# Side-chain substitutions in a minibinder for a bacterial CYTH domain protein

The target is a bacterial CYTH domain-containing protein, or possibly one domain of it: MRERMIRIEGKTKLSESEVIDRIRRFFGKGGLGLELGEEDDRCLHFEGGGGYVTATVCLEEGGSRVELVTQEWEVQAKRFVSELPRK

The starting binder is a 66-residue minibinder: SEEELEELAEEAERKLERIMREGKGRKFSAKRMRAILNLIRAFREGLLSERFKPFIEKVRRKVLRQ

Modelled complex:
Amino acid sequence: MRERMIRIEGKTKLSESEVIDRIRRFFGKGGLGLELGEEDDRCLHFEGGGGYVTATVCLEEGGSRVELVTQEWEVQAKRFVSELPRK
Amino acid sequence: SEEELEELAEEAERKLERIMREGKGRKFSAKRMRAILNLIRAFREGLLSERFKPFIEKVRRKVLRQ
Repeated sequence: MRERMIRIEGKTKLSESEVIDRIRRFFGKGGLGLELGEEDDRCLHFEGGGGYVTATVCLEEGGSRVELVTQEWEVQAKRFVSELPRK
Repeated sequence: SEEELEELAEEAERKLERIMREGKGRKFSAKRMRAILNLIRAFREGLLSERFKPFIEKVRRKVLRQ
């Protein structure tokens, strides 16, 4: 079934804005080349390669919490989260 | 309300599916409509945390006004 979706979460000491900047660089034109579609100040939705990545970032004590939901980009999403600096 | 958002999201999904299947009344590019459809489906499947709710509300309004 092509509609399987995977949820990945992470925590980091980086600020919300720093995490969002990293998301744009990792998934967007300078990285994986996904097209950024809908967005607001805390959420970004990318599409490409027959799948998508949707991210949200929120403040948490000592840093930020990031949540990614994806179809077809699980490996890349897990790598992104693994590379975030921990608290 | 959460129940109201779910009902409107379901309506938006059905509308998008119809537009994409029939190709009539389309005001968004096919790529943008697919992006929105995938986002709404993720919401309805319970994969998005509550932090996404304001964003989903904004997006489904764009669909239903189409």

The site lies mostly on the target's β-strands. It includes an acidic stretch (Glu35, Glu38, Glu39 and Asp40), the polar side chains of His45, Glu47 and Glu67, and a less polar surface formed by Met5, Tyr52, Thr54, Thr56 and Val69. The binder meets it with helix 2, helix 3 and the loop between them.

All structures and binding changes here are computed, and none is confirmed by measurement. Each candidate is made from and compared with the parent sequence, meaning the best design so far.

## Candidate 1

Does A35Y give this binder better predicted affinity than the parent sequence has?

No, predicted affinity is poorer. Binder Ala35, in helix 2, rests against target Glu47, and its backbone hydrogen-bonds to target His45 and Glu47. With tyrosine there, the binder cannot be placed reliably, suggesting that a large ring suits this close approach poorly.

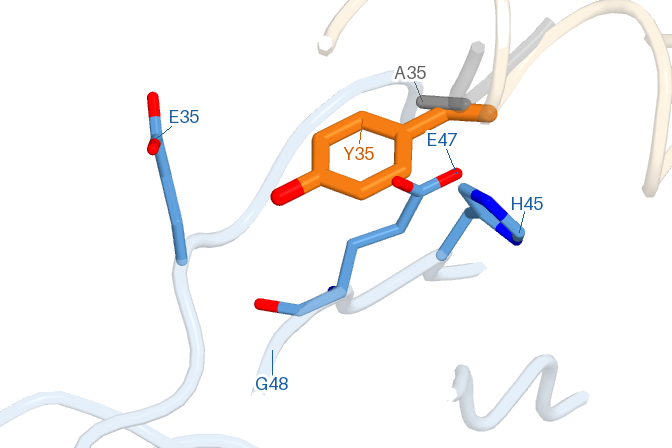
A35Y laid onto the parent's pose, with the old side chain gray, the new one orange, and target Glu35, His45, Glu47 and Gly48 blue. Each close-up shows one of several predicted models, with close polar atoms joined by dashes; the text goes by what most predictions agree on, which may be fewer bonds.

## Candidate 2

Would F52Q be expected to disrupt binding to the target?

Yes, modelled binding weakens. Binder Phe52, in helix 3, lies across target Thr54, Ala55, Thr56 and Glu67, whereas the glutamine variant has no dependable binding arrangement. A polar amide probably gives up the ring's packing without supplying anything in return.

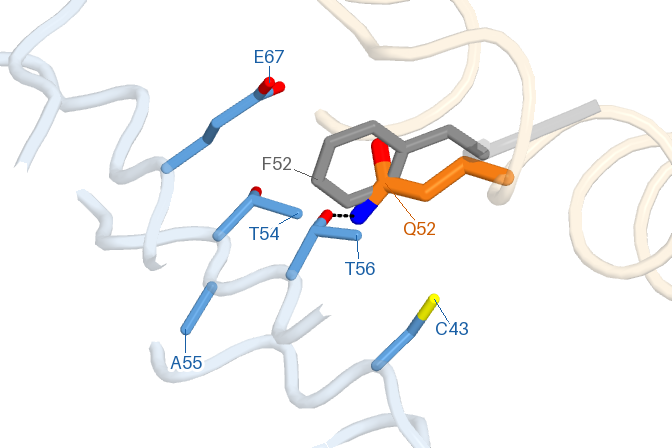
F52Q beside target Cys43, Thr54, Ala55, Thr56 and Glu67.

## Candidate 3

How does predicted affinity change with A42W?

Predicted affinity falls. Binder Ala42, in helix 2, only grazes target Tyr52, and tryptophan leaves the binder's placement uncertain. A light contact need not mean spare room, and the indole may simply be too large.

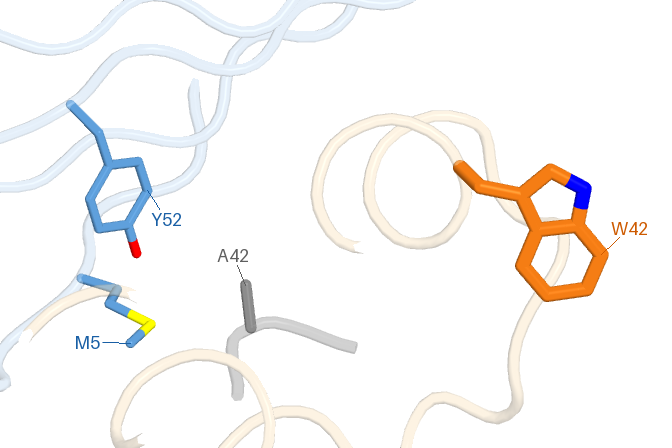
A42W laid onto the parent's pose, near target Met5 and Tyr52.

## Candidate 4

Does A35S + L48F + F52A improve on the parent sequence's predicted affinity?

Yes, predicted affinity is far better. Binder Ser35 stays small, adds a hydroxyl and hydrogen-bonds to target His45 and Glu47. In the binder's loop, Leu48 touches target Val69, while its replacement, Phe48, covers target Thr54 as well. Binder Ala52 gives up the old ring's packing and only brushes target Cys43 and Thr56. Elsewhere, binder Leu39 gains contact with target Glu38, and binder Glu45 no longer sits near the like charge of target Glu3.

The new ring may take over space that the old one vacates near target Thr54, but no single substitution can be credited. All three are carried forward.

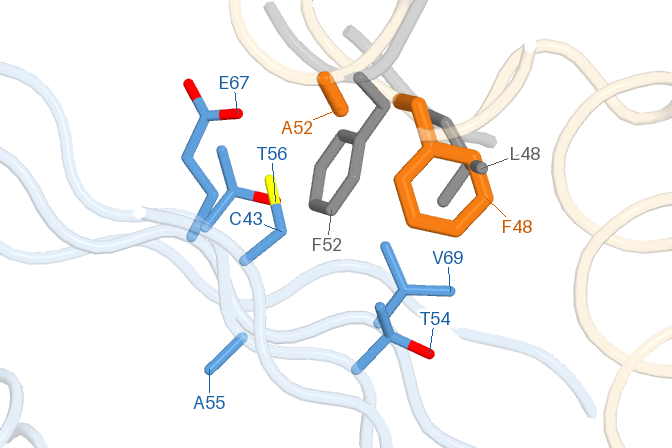
L48F + F52A with target Cys43, Thr54, Ala55, Thr56, Glu67 and Val69.

## Candidate 5

Would F48A disrupt modelled binding?

Yes, binding is predicted to be far weaker. Binder Phe48 covers target Thr54 and Val69, but alanine makes no lasting contact. Binder Leu47 also loses its packing against target Met5, and binder Ser49 its hydrogen bond to target Glu67. The ring therefore appears to anchor the whole loop.

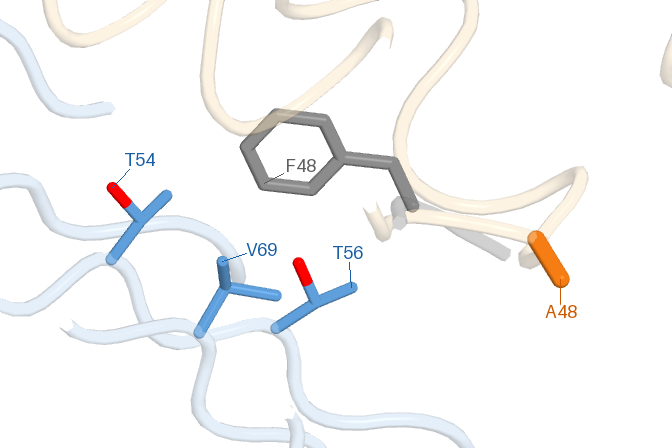
F48A opposite target Thr54, Thr56 and Val69.

## Candidate 6

What happens to predicted affinity with A42L?

It falls sharply. In this parent sequence, binder Ala42 sits against target Tyr52, and with leucine no trustworthy complex emerges. Leucine and tryptophan are both hydrophobic and both fare worse than alanine, which points to a size limit.

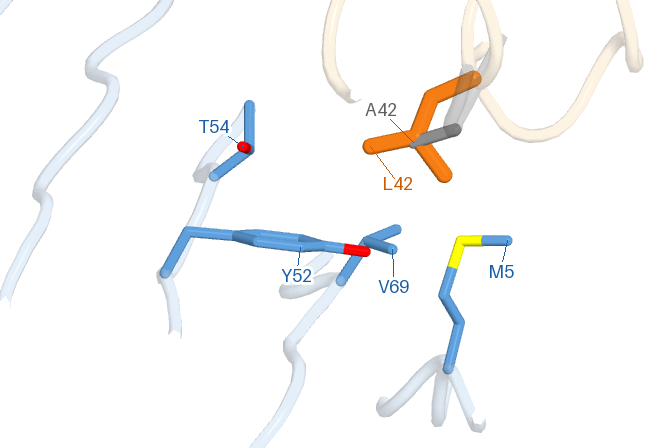
A42L among target Met5, Tyr52, Thr54 and Val69.

## Candidate 7

Does E2Y give better predicted affinity than the parent sequence has?

No, predicted affinity is about equal. Binder position 2, in helix 1, makes no lasting target contact with either side chain. Binder Ser35 gains a backbone hydrogen bond to target His45 and binder Leu39 loses contact with target Glu38, with no evident net effect. The substitution is not kept.

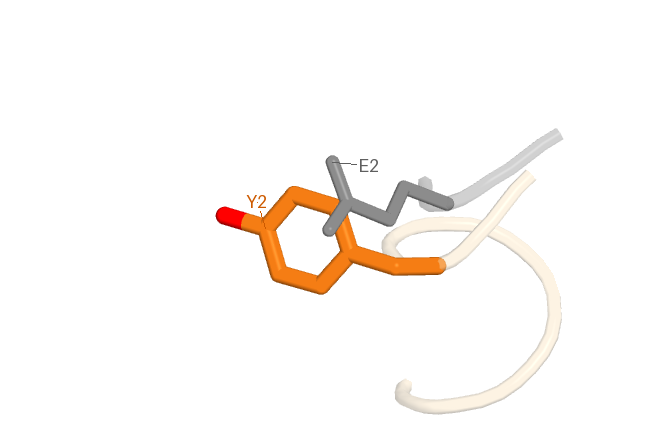
E2Y, with no target residue near enough to be drawn.

## Candidate 8

Would L39F be expected to disrupt binding?

Yes, modelled binding is severely disrupted. Binder Leu39, in helix 2, nestles among target Glu38, His45 and Thr54, and the phenylalanine variant finds no reliable placement. A larger, rigid ring probably cannot fit the space that branched leucine occupies.

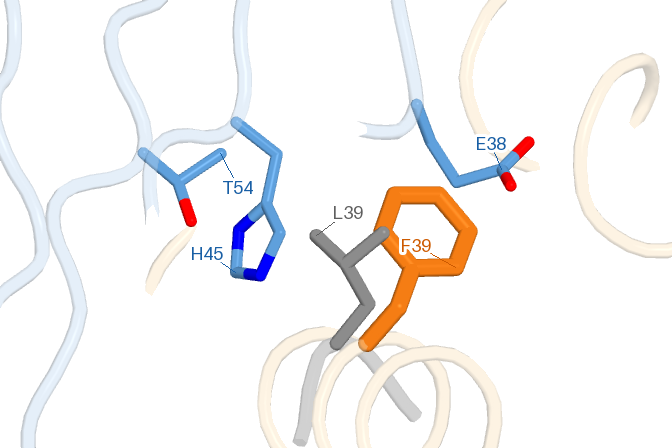
L39F laid onto the parent's pose, with target Glu38, His45 and Thr54.

## Candidate 9

What change in predicted affinity results from L47E?

Predicted affinity falls. Binder Leu47 lies against target Met5 and Val69 and makes a backbone hydrogen bond to target Arg7. Glutamate keeps only that bond, presumably because a carboxylate suits this nonpolar patch poorly. Binder Ser35 also loses its hydrogen bond to target Glu47, and binder Leu39 its contact with target Thr54.

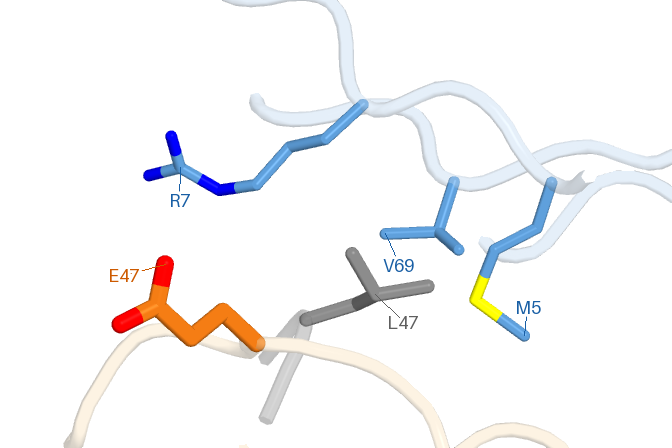
L47E beside target Met5, Arg7 and Val69.

## Candidate 10

Does K31A + R34L + E45V give better predicted affinity than the parent sequence has?

No, predicted affinity is far poorer. In the parent sequence, binder Lys31 forms a salt bridge with target Glu35, binder Arg34 grazes target Glu47, and binder Glu45 leans on target Met5. None of their replacements holds a contact.

The binder also shifts. Its Ile36 and Leu39 part from target Glu38, and its Asn38 loses a hydrogen bond to target Glu47. Three charges leave helix 2 at once, so the loss cannot be assigned to any one.

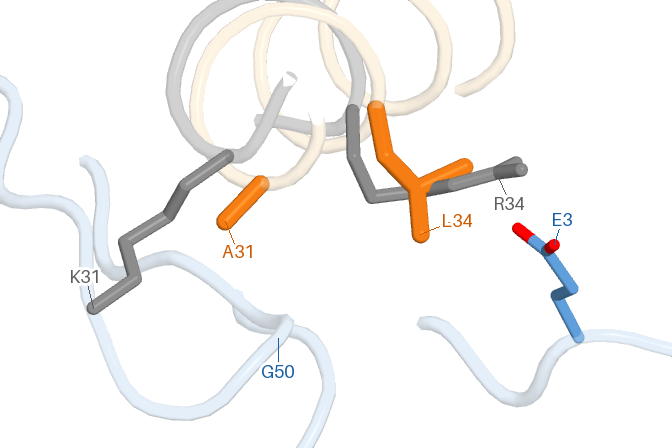
K31A + R34L, with the parent binder laid onto the new pose and target Glu3 and Gly50 drawn.

## Candidate 11

Would K53Y disrupt modelled binding?

No, it enhances predicted binding. Neither lysine nor tyrosine at binder position 53, in helix 3, keeps in contact with the target, so the contacts do not explain the gain. K53Y joins the parent sequence.

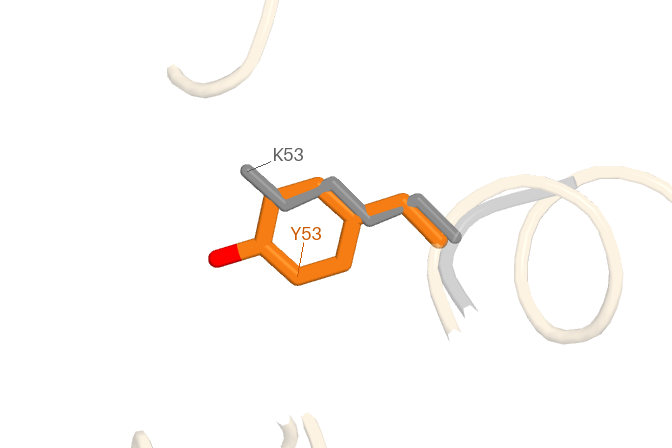
K53Y, with no target residue close enough to appear.

## Candidate 12

How does predicted affinity respond to A42E + F48Y + R51A?

It falls steeply. In the parent sequence, binder Ala42 lightly touches target Met5, Tyr52 and Val69, and binder Phe48 covers target Thr54 and Val69. Binder Arg51 lies against target Cys58 and the like-charged Arg65, and forms a salt bridge with target Glu67.

The variant has no convincing bound position. Crowding at binder position 42, a buried hydroxyl at 48 and a missing salt bridge at 51 are all plausible causes, but they cannot be separated here.

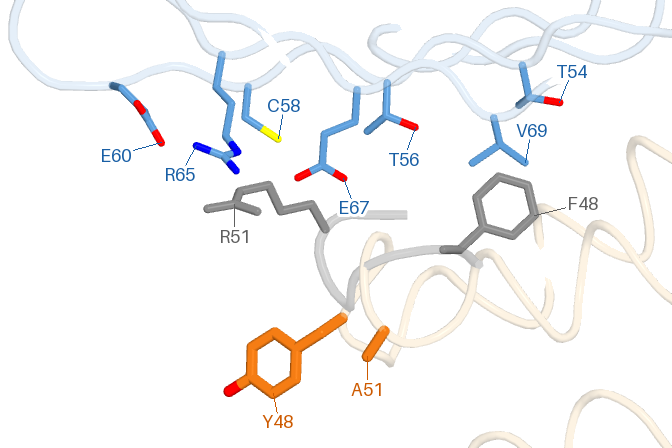
F48Y + R51A laid onto the parent's pose, with target residues including Thr54, Cys58, Arg65, Glu67 and Val69.

## Candidate 13

Does S35Y improve on the parent sequence's predicted affinity?

No, predicted affinity is poorer. Binder Ser35 hydrogen-bonds to target His45 and touches target Glu47. Tyrosine reaches target Glu35, Gly37 and Glu47 and hydrogen-bonds to the first, but the bonds to target His45 vanish, and binder Leu39 parts from target Glu38. Together with A35Y, this suggests that a close approach matters more here than a longer reach.

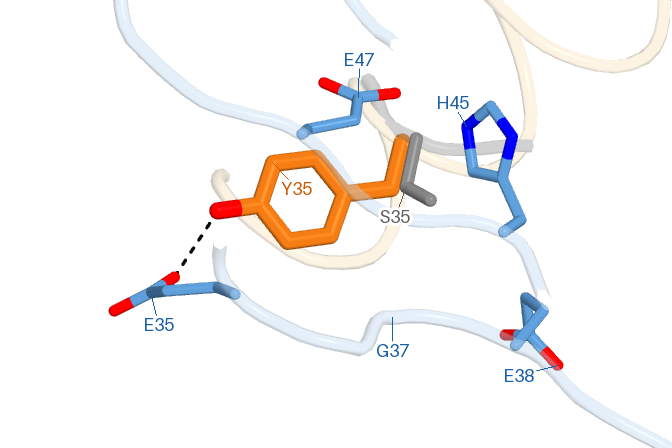
S35Y with target Glu35, Gly37, Glu38, His45 and Glu47.

## Candidate 14

Would K31T be expected to disrupt binding?

No, modelled binding looks undisturbed. Threonine loses the packing and salt bridge between binder Lys31 and target Glu35, so that pair seems to contribute little, perhaps because water competes for both charges. Its loss alone is thus unlikely to explain candidate 10. The parent sequence keeps Lys31.

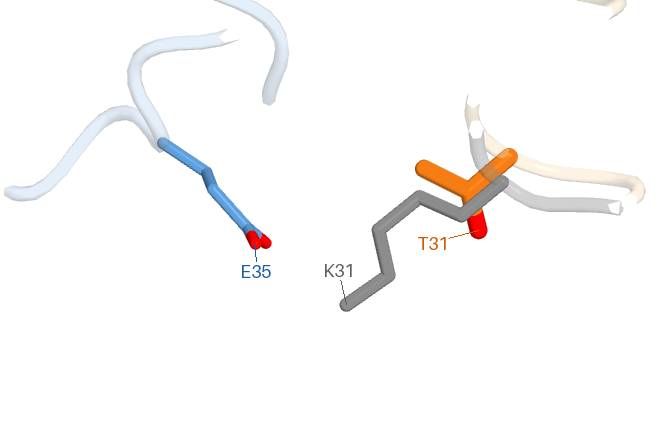
K31T opposite target Glu35.

## Candidate 15

What change in predicted affinity results from N38G?

Predicted affinity rises. Binder Asn38, in helix 2, hydrogen-bonds to target Glu47 and rests on target Tyr52, while glycine instead makes a backbone hydrogen bond to that tyrosine. Binder Arg41 now meets target Met5, binder Phe55 meets target His45, and binder Lys58 hydrogen-bonds to the backbone of target Glu39. Binder Ile36 and Leu39 lose their packing against target Glu38.

Glycine usually costs helix stability, but removing the side chain may let this binder settle more favorably. N38G is carried forward.

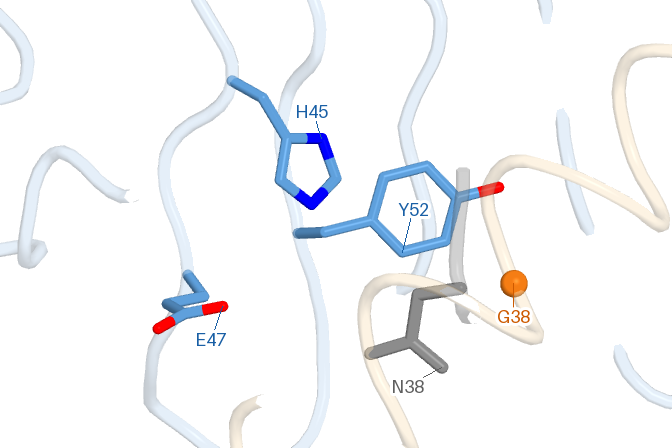
N38G beside target His45, Glu47 and Tyr52.

## Candidate 16

Does R14K + R32T + I36L give better predicted affinity than the parent sequence has?

No, predicted affinity is about equal. Binder position 14 has no lasting contact either way. Binder Arg32 lies along target Gly37, Glu38 and Glu47, with a salt bridge to Glu38, and threonine trades these contacts for a hydrogen bond to target Glu47. Binder position 36 only skims the target with either side chain.

Binder Arg51 gains a salt bridge to target Glu67 while nearing the positive target Arg65, and binder Phe55 reaches target Thr54. Gains and losses may cancel, and the parent sequence stands.

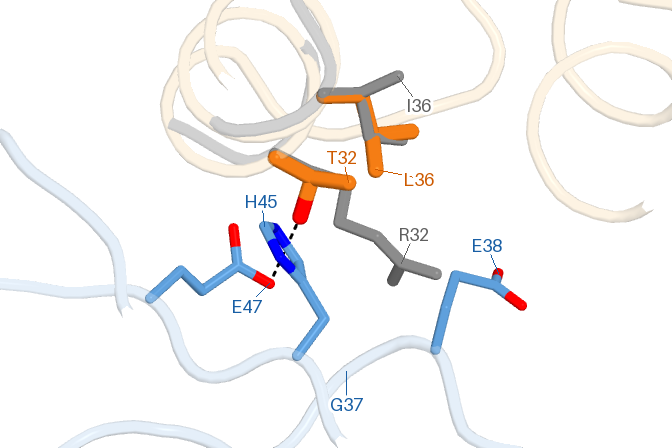
R32T + I36L with target Gly37, Glu38, His45 and Glu47.

## Candidate 17

Would K31R disrupt modelled binding?

No, predicted binding is essentially unchanged. Arginine at binder position 31 preserves lysine's positive charge and its salt bridge with target Glu35. As K31T also suggests, this position seems tolerant. The substitution is not kept.

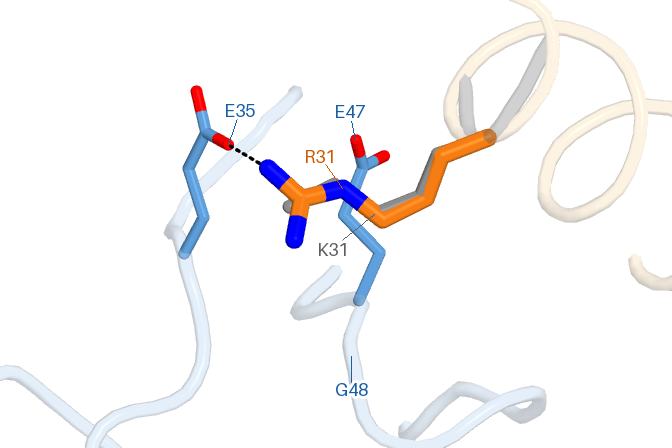
K31R near target Glu35, Glu47 and Gly48.

## What the predictions favor

The best design overall carries A35S + N38G + L48F + F52A + K53Y: SEEELEELAEEAERKLERIMREGKGRKFSAKRMRSILGLIRAFREGLFSERAYPFIEKVRRKVLRQ

It is predicted to bind far better than the starting binder, and its interface is modelled with confidence.

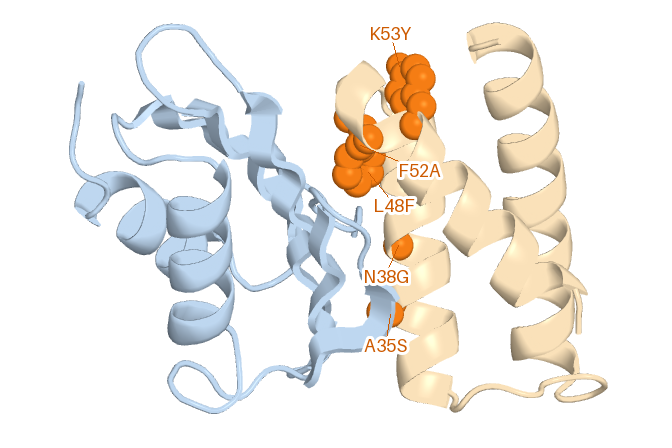
The whole final complex, with the target pale blue, the binder pale orange and side chains that differ from the start as orange spheres.

The predictions favor a hydrophobic anchor in the binder's loop, with Leu47 against target Met5, Ile6 and Val69, and Phe48 against target Thr54 and Val69. Next to it, binder Ser49 hydrogen-bonds to target Glu67. Alanine serves at binder position 52 when accompanied by Ser35 and Phe48.

Along the binder's helix 2, they favor small residues: serine at 35 for target His45 and Glu47, and glycine at 38 and alanine at 42 near target Tyr52. Binder position 39 prefers leucine to phenylalanine.

In the binder's helix 3, Phe55, Lys58, Val59 and Lys62 meet the target's acidic stretch with packing, a hydrogen bond and a salt bridge, although no candidate tests them. Binder Tyr53 is favored for reasons the contacts do not reveal.

The predictions argue against bulky side chains at binder positions 35 and 42, glutamate at 47, alanine at 48, and the joint removal of the charges at 31, 34 and 45. Overall, they reward close fit and nonpolar packing more clearly than the salt bridges from binder positions 31 and 32.